Q: The target is a toxin component of a toxin-antitoxin system, PIN family, from Myxococcota. The binder is a nanobody, and both chains are numbered sequentially from their first residue.
Target sequence: MLVVLDTSVLVAAWRSRLGASFELIRLLRAGRFEIAVSVPLVVEYESALLRNMSPGQRPSHVTAFVDYLCRVAHKQDVFFLWRPVLNDPNDDMVVELAMASRASAIITHNLRDFVPAAGLGVRVLAPAQFLLHLQGR
Starting nanobody sequence: EVQLQESGGGLVQAGGSLRLSCAASGRTSDILIMGWFRQAPGKEREFVAEIIVRSGRAYYADSVKGRFTISRDNAKNTVYLQMNSLKPEDTAVYYCAAFGLLGEVFQYWGQGTQVTVSS

This is the structural model for those sequences.
């Protein structure tokens, strides 16, 4: 199953080992699902994680994690990101990636920000909803 | 669980060299970064060097750049710290560390090895 992870999922996993987002990253490493990325999304991932480092974390930890995501992800070229649909251009690039990669869903903590994506036929799930789906198998 | 085994510490004269080793065993597929930290008596533990396991890209503290080199043996899950031009201020317990996907969560530490540099 191929999905797109919104940046909020990575930030939440980075902050707390007790949540669904952290468990999703463990399941990603275990090969239980697949992710798609694009160059703009990877740039946003790195930027957001650098801004959200805890004391004792180093920039190299962010670099290693982003390098890992790039290694395991389906790398999707996304062209012509030229019409905003959502309130945030970063959210538009997530929707465009999901459509271009034919991902089954966008996983996000910010469901409200992706409500217009339903009009484009893109499923949106919270991390906890997706985790239940993976565990029910 | 990851286990880290350090070796190579000891006493050396100023200007000398020493090579530390750290072998990782257990669930080593979780490790993205290995590195070295040190702690002198009465001081906080400080970063020395680290290497991204997959790419081999290395990072160093300013105080050791040009004198220390971190490297790894791909086949053995082992990293080395080559310490050249040692100074008395390099005297410390040196700890091997390993970090996983979310560094804060998958931190593993060795028990430390003493390095003493005499003047």
């Amino acid at each position: 199953m191929l999905v797109v992870l919104d940046t909020s999922v990575l930030v939440a996993a980075w902050r707390s080992r007790l949540g669904a987002s952290f468990e999703l990253i463990r399941l990603l490493r275990a090969g239980r699902f697949e992710i798609a990325v694009s160059v703009p999304l990877v740039v946003e991932y790195e930027s957001a994680l650098l801004r959200n480092m805890s004391p004792g974390q180093r920039p190299s930890h962010v670099t290693a994690f982003v390098d890992y995501l790039c290694r395991v992800a389906h790398k999707q070229d996304v062209f012509f990101l030229w019409r905003p649909v959502l309130n945030d251009p970063n959210d538009d690039m997530v929707v465009e990636l999901a459509m271009a990669s034919r991902a089954s869903a966008i996983i996000t903590h910010n469901l409200r920000d992706f409500v217009p994506a339903a009009g484009l036929g893109v499923r949106v799930l919270a991390p906890a909803q997706f985790l239940l789906h993976l565990q029910g198998r | 669980e990851v286990q880290l085994q350090e070796s190579g510490g000891g006493l050396v004269q100023a200007g000398g060299s020493l090579r530390l080793s750290c072998a990782a065993s257990g669930r080593t597929s979780d490790i993205l970064i290995m590195g070295w930290f040190r702690q002198a008596p009465g001081k906080e533990r400080e970063f020395v060097a680290e290497i991204i396991v997959r790419s081999g890209r290395a990072y160093y503290a300013d105080s050791v750049k040009g004198r220390f080199t971190i490297s790894r043996d791909n086949a053995k899950n082992t990293v080395y710290l080559q310490m050249n031009s040692l100074k008395p201020e390099d005297t410390a317990v040196y700890y091997c560390a390993a970090f996983g996907l979310l560094g804060e969560v998958f931190q593993y530490w060795g028990q430390g090895t003493q390095v003493t540099v005499s003047s």
Everything said here about structure and binding comes from computational prediction, not from measurement. The first trial makes one change in CDR2 of the starting design, E50H. What does it do?

A: It is predicted to be strongly damaging, so the starting design remains the current lead. The binder's Glu50 forms a salt bridge with the target's Arg58, in a loop, and a hydrogen bond with the target's Ser60, at a helix. With His50 the model settles on no reliable placement, so no new contacts can be read. A likely reason is the lost negative charge: histidine is neutral or positive, a poor partner for arginine.

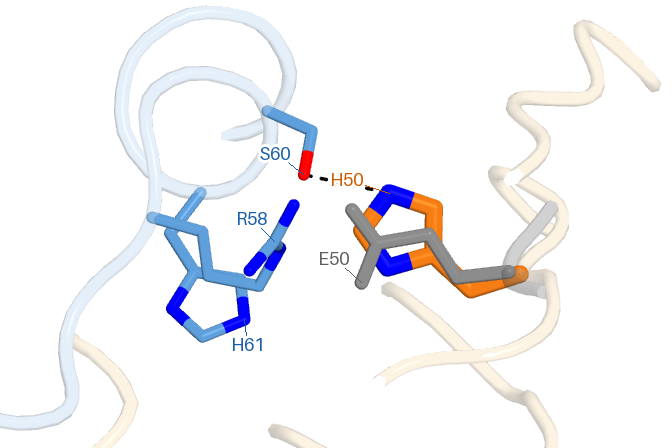
Close-up of E50H, with the old side chain in gray, the new one in orange and the target's Arg58, Ser60 and His61 in blue. Only one of the repeated predictions is pictured each time, with dashes for its possible hydrogen bonds; the text goes by what most predictions agree on, which may be fewer bonds.

Q: The next trial puts a greasy side chain at the same place: E50I, again on the starting design. How does it fare?

A: E50I is computed to be highly unfavorable, and the current lead stays as it is. Isoleucine has neither a charge for the target's Arg58 nor a polar group for its Ser60, which probably explains the result. The variant's pose is too uncertain to show what Ile50 touches instead.

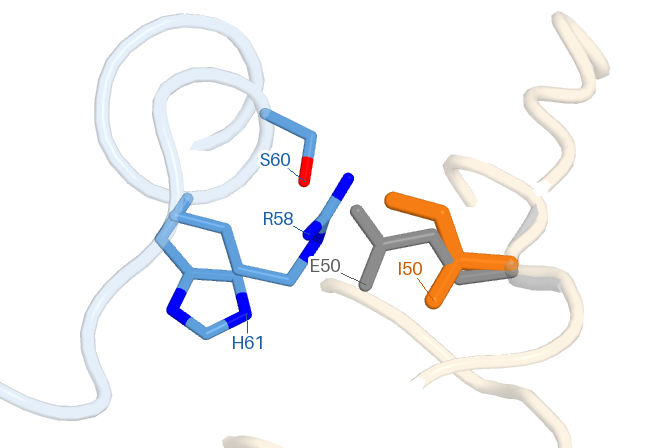
Close-up of E50I, laid onto the earlier design's pose, with the target's Arg58, Ser60 and His61.

Q: What about a small polar residue there, E50S?

A: This too is predicted to impair binding severely, and it is not carried forward. Serine can hydrogen bond, but it is short and uncharged, so it cannot replace the salt bridge that Glu50 makes with the target's Arg58. That suggests polarity alone is not enough here, although the variant gives no dependable pose to check.

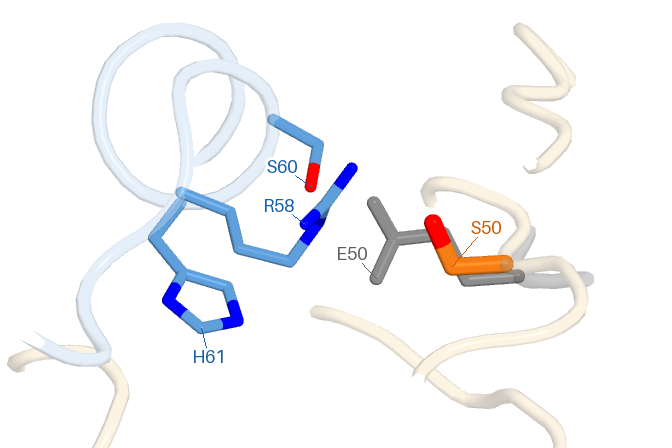
Close-up of E50S, with the target's Arg58, Ser60 and His61.

Q: The next trial moves to CDR3 and makes two changes together, F99L and L102Y. What happens?

A: The pair is predicted to diminish binding, and the current lead is unchanged. In that lead, Phe99 rests against the target's His61, while Leu102 sits among the target's Ala13, Trp14, Phe22 and Phe65, all helical. One change removes an aromatic ring and the other puts a bulkier, partly polar ring into an apolar spot. Either could be the cause; the trial cannot separate them, and the new contacts are not reliably modelled.

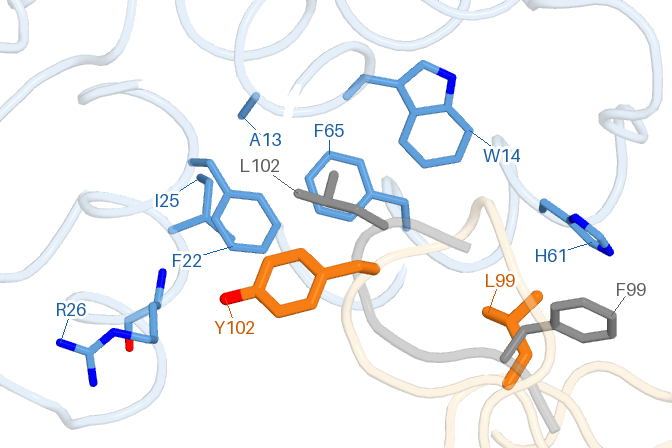
Close-up of F99L and L102Y, with the target's Ala13, Trp14, Phe22, Ile25, Arg26, His61 and Phe65.

Q: Now E50N in CDR2 is paired with L101M in CDR3. What is the outcome?

A: The double change is predicted to be strongly damaging, so neither part is kept. Leu101 packs against the target's Ile25, Arg29, Phe65 and Tyr68, and methionine is also hydrophobic. Asparagine, by contrast, gives up the charge that faces the target's Arg58. The earlier losses at position 50 make E50N the likelier culprit, but L101M is not tested alone, and the predicted pose is unreliable.

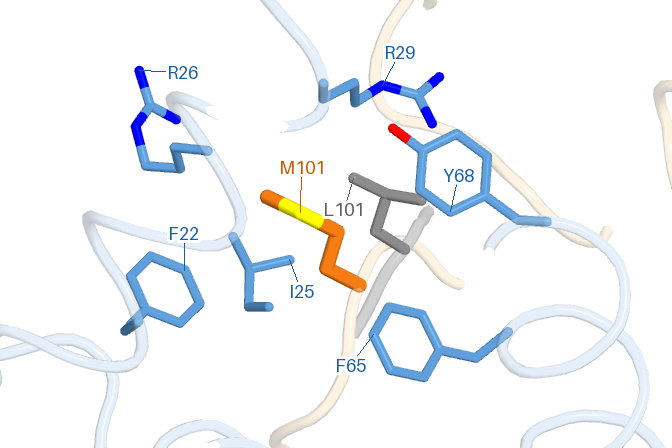
Close-up of L101M, from the trial that also carries E50N, with the target's Phe22, Ile25, Arg26, Arg29, Phe65 and Tyr68.

Q: Glutamine is the closest uncharged match to glutamate in size. How does E50Q do, combined with I52M in the same loop?

A: This pair is computed to be very unfavorable, and the current lead stands. Ile52 packs on the target's Thr63 and Ala64, and what Met52 does there cannot be read from so uncertain a model. Glutamine keeps the length and polarity of glutamate but not its charge, so the result fits a need for that charge. Since I52M is present as well, it is not proof.

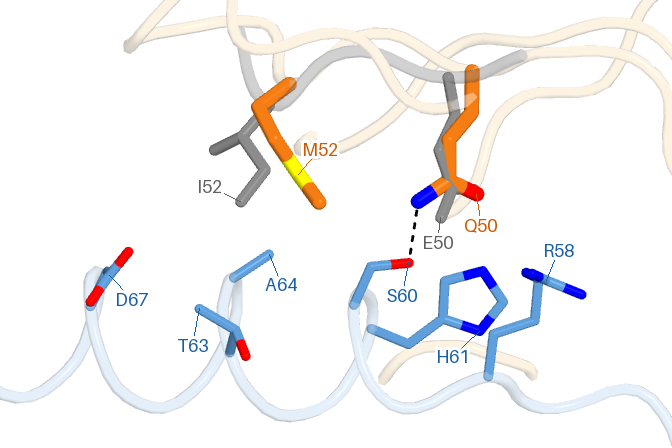
Close-up of E50Q and I52M, with the target's Arg58, Ser60, His61, Thr63, Ala64 and Asp67.

Q: The next trial cuts one CDR3 side chain short: L101A. What does that do?

A: L101A is predicted to be damaging, though less severely than the changes at position 50, and it is dropped. Leu101 covers the target's Ile25, Arg29, Phe65 and Tyr68. Alanine is hydrophobic but much smaller, so it probably leaves much of that surface uncovered. The variant's own placement is not confidently predicted.

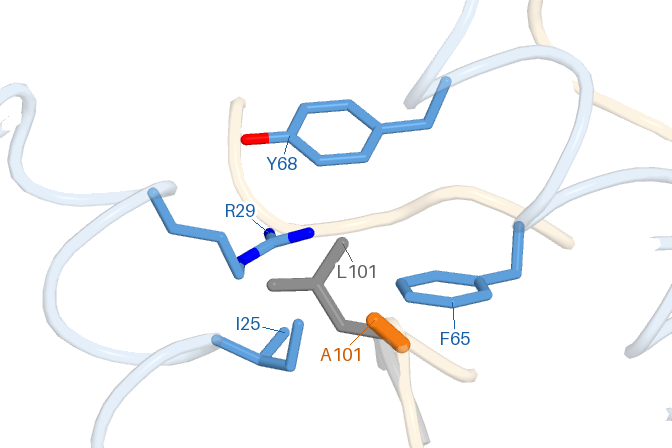
Close-up of L101A, with the target's Ile25, Arg29, Phe65 and Tyr68.

Q: Two neighbors in CDR1 change next, L32W and I33Q. How do they fare together?

A: Together they are predicted to impair binding badly, so the current lead keeps Leu32 and Ile33. Both residues touch the target's Ala64, and Ile33 also packs on its Ser60 and His61. Tryptophan is far larger than leucine, and glutamine brings a polar group to a mostly apolar contact. Either may be at fault; the trial does not say which, and no trustworthy pose emerges.

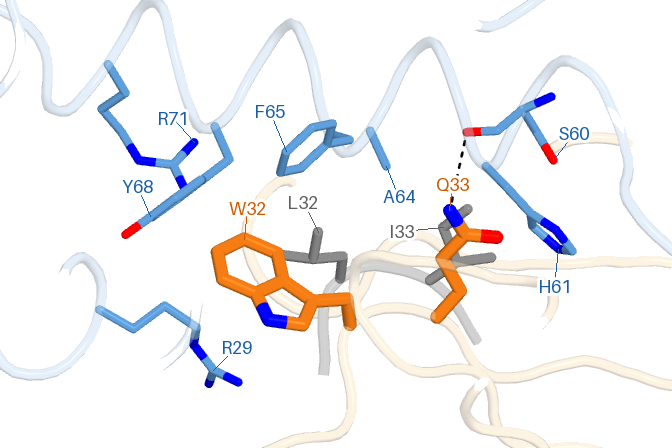
Close-up of L32W and I33Q, with the target's Arg29, Ser60, His61, Ala64, Phe65, Tyr68 and Arg71.

Q: What if two charges replace the leucines of CDR3, as L101E and L102K?

A: The double change is predicted to be strongly damaging and is left out. Leu101 and Leu102 cover a largely hydrophobic stretch of the target, including Trp14, Phe22, Ile25 and Phe65. Burying charged side chains against such a surface is usually costly, which plausibly accounts for the loss. The two effects cannot be told apart, and the contacts are not resolved.

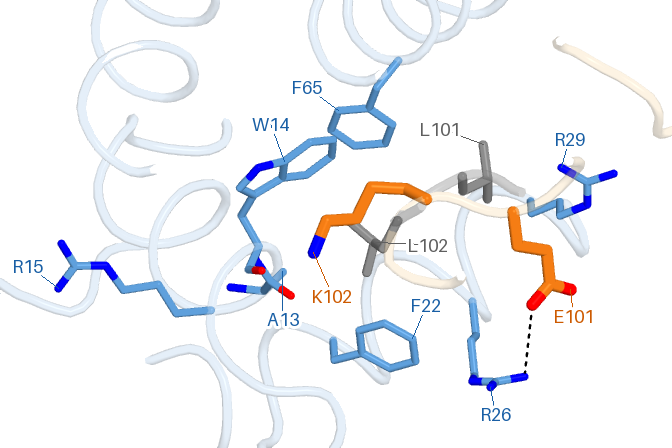
Close-up of L101E and L102K, with the target's Ala13, Trp14, Arg15, Phe22, Arg26, Arg29 and Phe65.

Q: A subtler trial swaps one branched hydrophobic residue for another in CDR1: I33L. Does it matter?

A: I33L is predicted to be advantageous, and the current lead now carries it. Leu33 packs on the same target residues as Ile33 did: Ser60, His61 and Ala64. The binder as a whole shifts, however. Leu32 gains the target's Tyr68 and Phe99 gains its Trp14, while Leu102 loses Trp14, Phe22 and Phe65, and the binder's Arg27 comes near the like-charged Arg29 of the target. With equal size and hydrophobicity, the different branching may be what permits the shift, but the contacts do not clearly explain the gain.

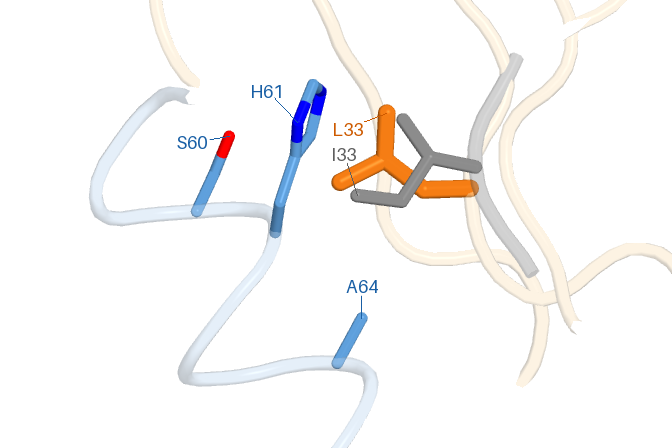
Close-up of I33L, with the target's Ser60, His61 and Ala64.

Q: On that lead, F99Q and L101D are tried together in CDR3. What is the result?

A: They are predicted to diminish binding greatly, and the lead with Leu33 stays. Phe99 now packs on the target's Trp14 and His61, and Leu101 still covers Ile25, Arg29, Phe65 and Tyr68. Both replacements are polar, and aspartate is charged, so a loss of hydrophobic contact is the probable reason. How much each contributes is unknown, and the pose is not dependable.

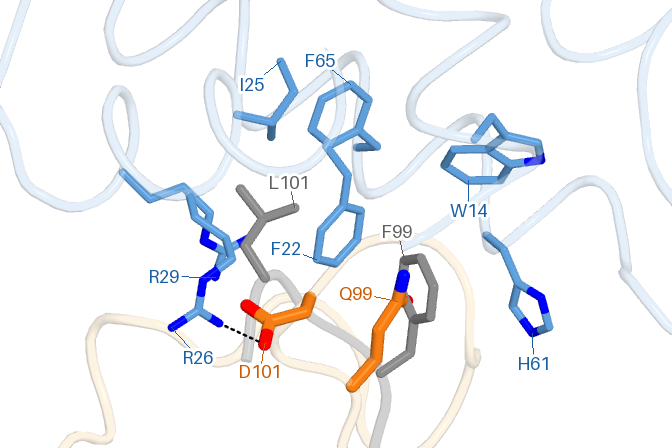
Close-up of F99Q and L101D, with the target's Trp14, Phe22, Ile25, Arg26, Arg29, His61 and Phe65.

Q: D30E keeps the negative charge in CDR1 but lengthens the side chain. How does it compare with the current lead?

A: It is predicted to be damaging, so Asp30 is retained. Asp30 packs on the target's Arg29 and forms a salt bridge with it; in the model of the variant, only the backbone of Glu30 hydrogen bonds to Arg29. The pose also shifts, returning Leu102 to the target's Trp14, Phe22 and Phe65 and moving the binder's Arg27 away from Arg29. Those apparent gains do not make up the difference, perhaps because the charge pairing is lost.

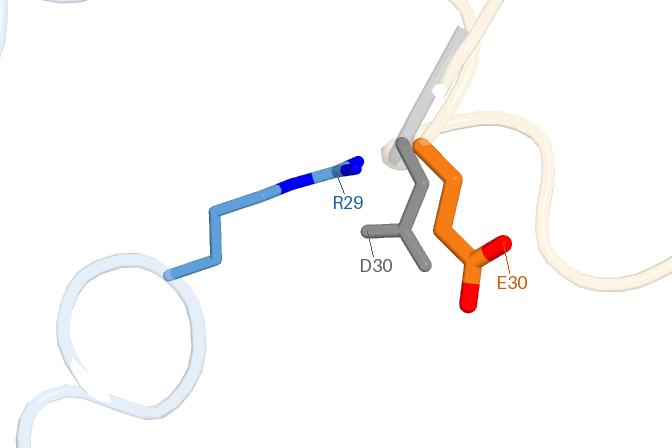
Close-up of D30E, with the target's Arg29.

Q: Late in CDR3, V105F and F106Y come as a pair. What do they do?

A: The pair is computed to be unfavorable and is not adopted. In the current lead Val105 only grazes the target's Arg17, and Phe106 packs on its Phe22. In the variant, Phe105 lies against the target's Gln57 and Tyr106 against its His61. So the end of the loop exchanges a contact with aromatic Phe22 for more polar neighbors, which may be the reason, though this trial credits neither change alone.

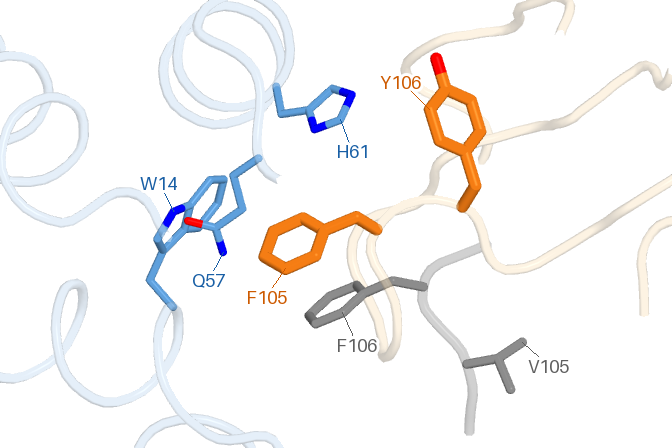
Close-up of V105F and F106Y, with the old binder laid onto the new pose and the target's Trp14, Gln57 and His61.

Q: L101V and L102T are the next two changes, made together. What follows?

A: They are predicted to improve binding, and both enter the current lead beside I33L. Val101 keeps the target's Arg29, Phe65 and Tyr68 but gives up Ile25. Position 102 has no steady contact with the target before or after, so a polar threonine probably costs little there. Elsewhere Phe99 gains the target's Phe65 and Val105 packs on Arg17, while Tyr59 loses Ser60. The trial does not show which change helps.

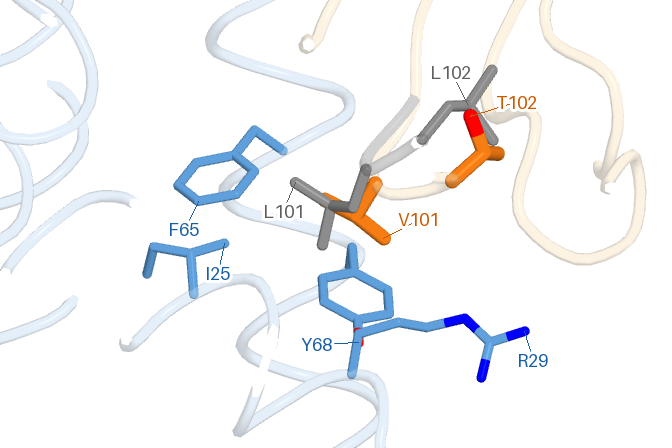
Close-up of L101V and L102T, with the target's Ile25, Arg29, Phe65 and Tyr68.

Q: Next, a charged CDR3 residue becomes hydrophobic: E104L. How does that turn out?

A: E104L is predicted to boost binding, and it joins the current lead. Glu104 makes only glancing contact with the target's Arg17, Phe22 and Arg26. Leu104 packs on Ala13, Trp14, Phe22 and Phe65, the apolar patch that Leu102 occupied in the starting design. A hydrophobic side chain suits that patch, the likeliest reason for the gain. Glu50 also adds a hydrogen bond to the target's His61, whereas Phe99 loses Trp14 and Phe65, and Asp30 no longer packs on Arg29.

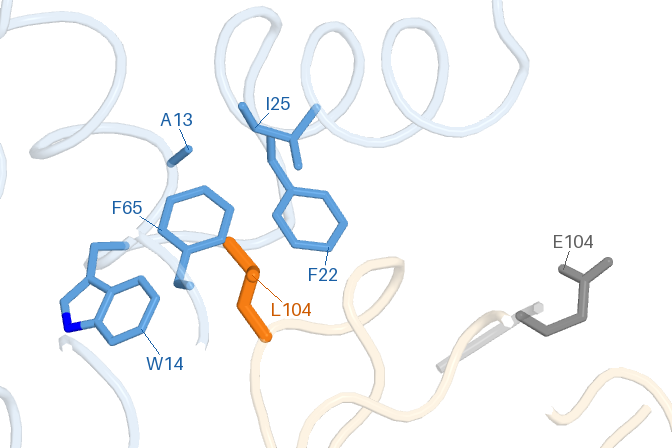
Close-up of E104L, with the old binder laid onto the new pose and the target's Ala13, Trp14, Phe22, Ile25 and Phe65.

Q: G103E would place a negative charge near target arginines, and it arrives with F106Y. Does the pair change anything?

A: The pair is predicted to be neutral, so the current lead is kept. Gly103 barely meets the target's Arg17 and Phe22, while Glu103 forms salt bridges with Arg17 and Arg26. Meanwhile position 106 goes from packing on the target's His61 to merely brushing Arg58 and His61. The new salt bridges may be offset by that weaker contact, or may simply add little at an exposed site.

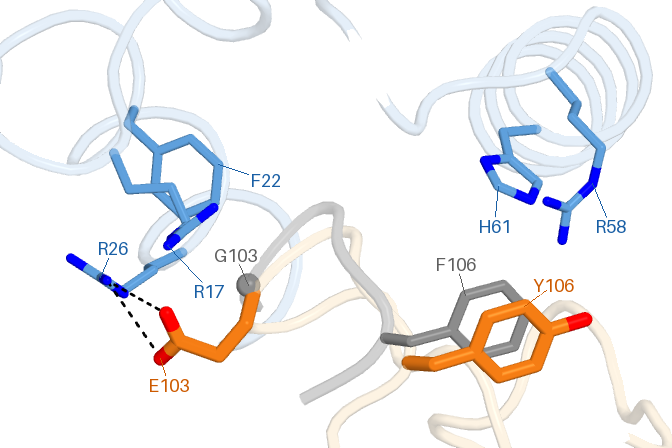
Close-up of G103E and F106Y, with the target's Arg17, Phe22, Arg26, Arg58 and His61.

Q: Q107A changes a residue at the end of CDR3. What is its effect?

A: It is predicted to impair binding, and Gln107 stays. Neither Gln107 nor Ala107 has a steady contact with the target, so the contacts do not explain the loss. An effect inside the nanobody is possible, but nothing here shows it.

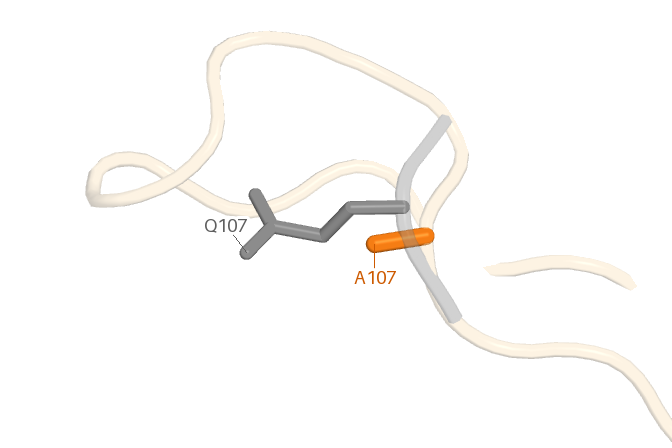
Close-up of Q107A, with no target residue close enough to be drawn.

Q: And F106Y by itself, on the same lead?

A: F106Y is predicted to be tolerated, with no real difference either way, so Phe106 remains. Both side chains pack on the target's His61. The aromatic ring is common to both, and the added hydroxyl appears to matter little. As this change alone is neutral, the earlier pairing with G103E gives no sign that Glu103 brings a benefit.

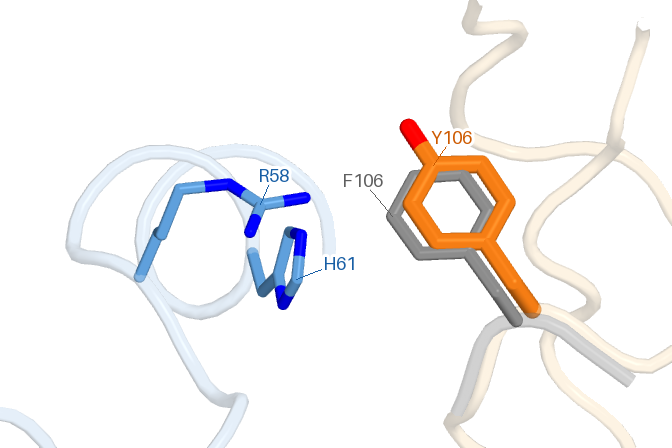
Close-up of F106Y, with the target's Arg58 and His61.

Q: Which design is the best overall, then?

A: It is the one carrying I33L, L101V, L102T and E104L, and it is predicted to bind far better than the starting design, with a confidently modelled interface.
Final nanobody sequence: EVQLQESGGGLVQAGGSLRLSCAASGRTSDILLMGWFRQAPGKEREFVAEIIVRSGRAYYADSVKGRFTISRDNAKNTVYLQMNSLKPEDTAVYYCAAFGVTGLVFQYWGQGTQVTVSS

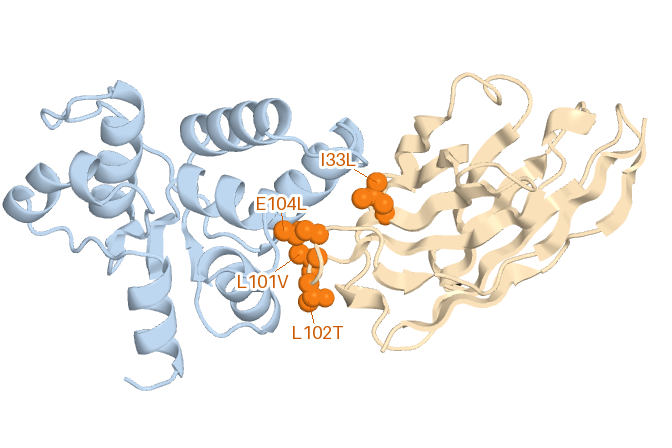
The whole final complex, target in pale blue and binder in pale orange, with the side chains that differ from the start shown as orange spheres.

Q: What does this target want from a binder?

A: The predictions favor a negative charge facing the target's Arg58, and hydrophobic side chains over its helices.

Binder position 50 is the clearest case. Glu50 pairs with Arg58 and hydrogen bonds to Ser60 and, in the final design, His61. Histidine, isoleucine and serine are each strongly damaging alone; asparagine and glutamine fail as well, though each comes with a second change. Near the target's Arg29, Asp30 is favored over the longer Glu30, so charge alone is not the whole requirement.

In CDR1, position 33 wants a hydrophobic residue against Ser60, His61 and Ala64, with leucine preferred to isoleucine. Glutamine there fails only alongside L32W, so that warning is less certain.

In CDR3, position 101 wants a medium-sized hydrophobic residue against Arg29, Phe65 and Tyr68. Alanine alone is damaging, valine is accepted together with L102T, and acidic residues appear only in losing pairs. Position 104 favors leucine, which fills the patch formed by Ala13, Trp14, Phe22 and Phe65. With that patch filled from 104, position 102 can be threonine. Phe99 is best kept, though its replacements are tested only in pairs. Position 106 accepts phenylalanine or tyrosine, both aromatic.

The things to avoid are losing the charge at 50, shrinking 101 to alanine, and putting charged groups against the apolar patch. An extra salt bridge is no guarantee either: Glu103 reaches two arginines with no predicted gain. Nor is a lack of contact a license to change a residue, as Gln107 shows.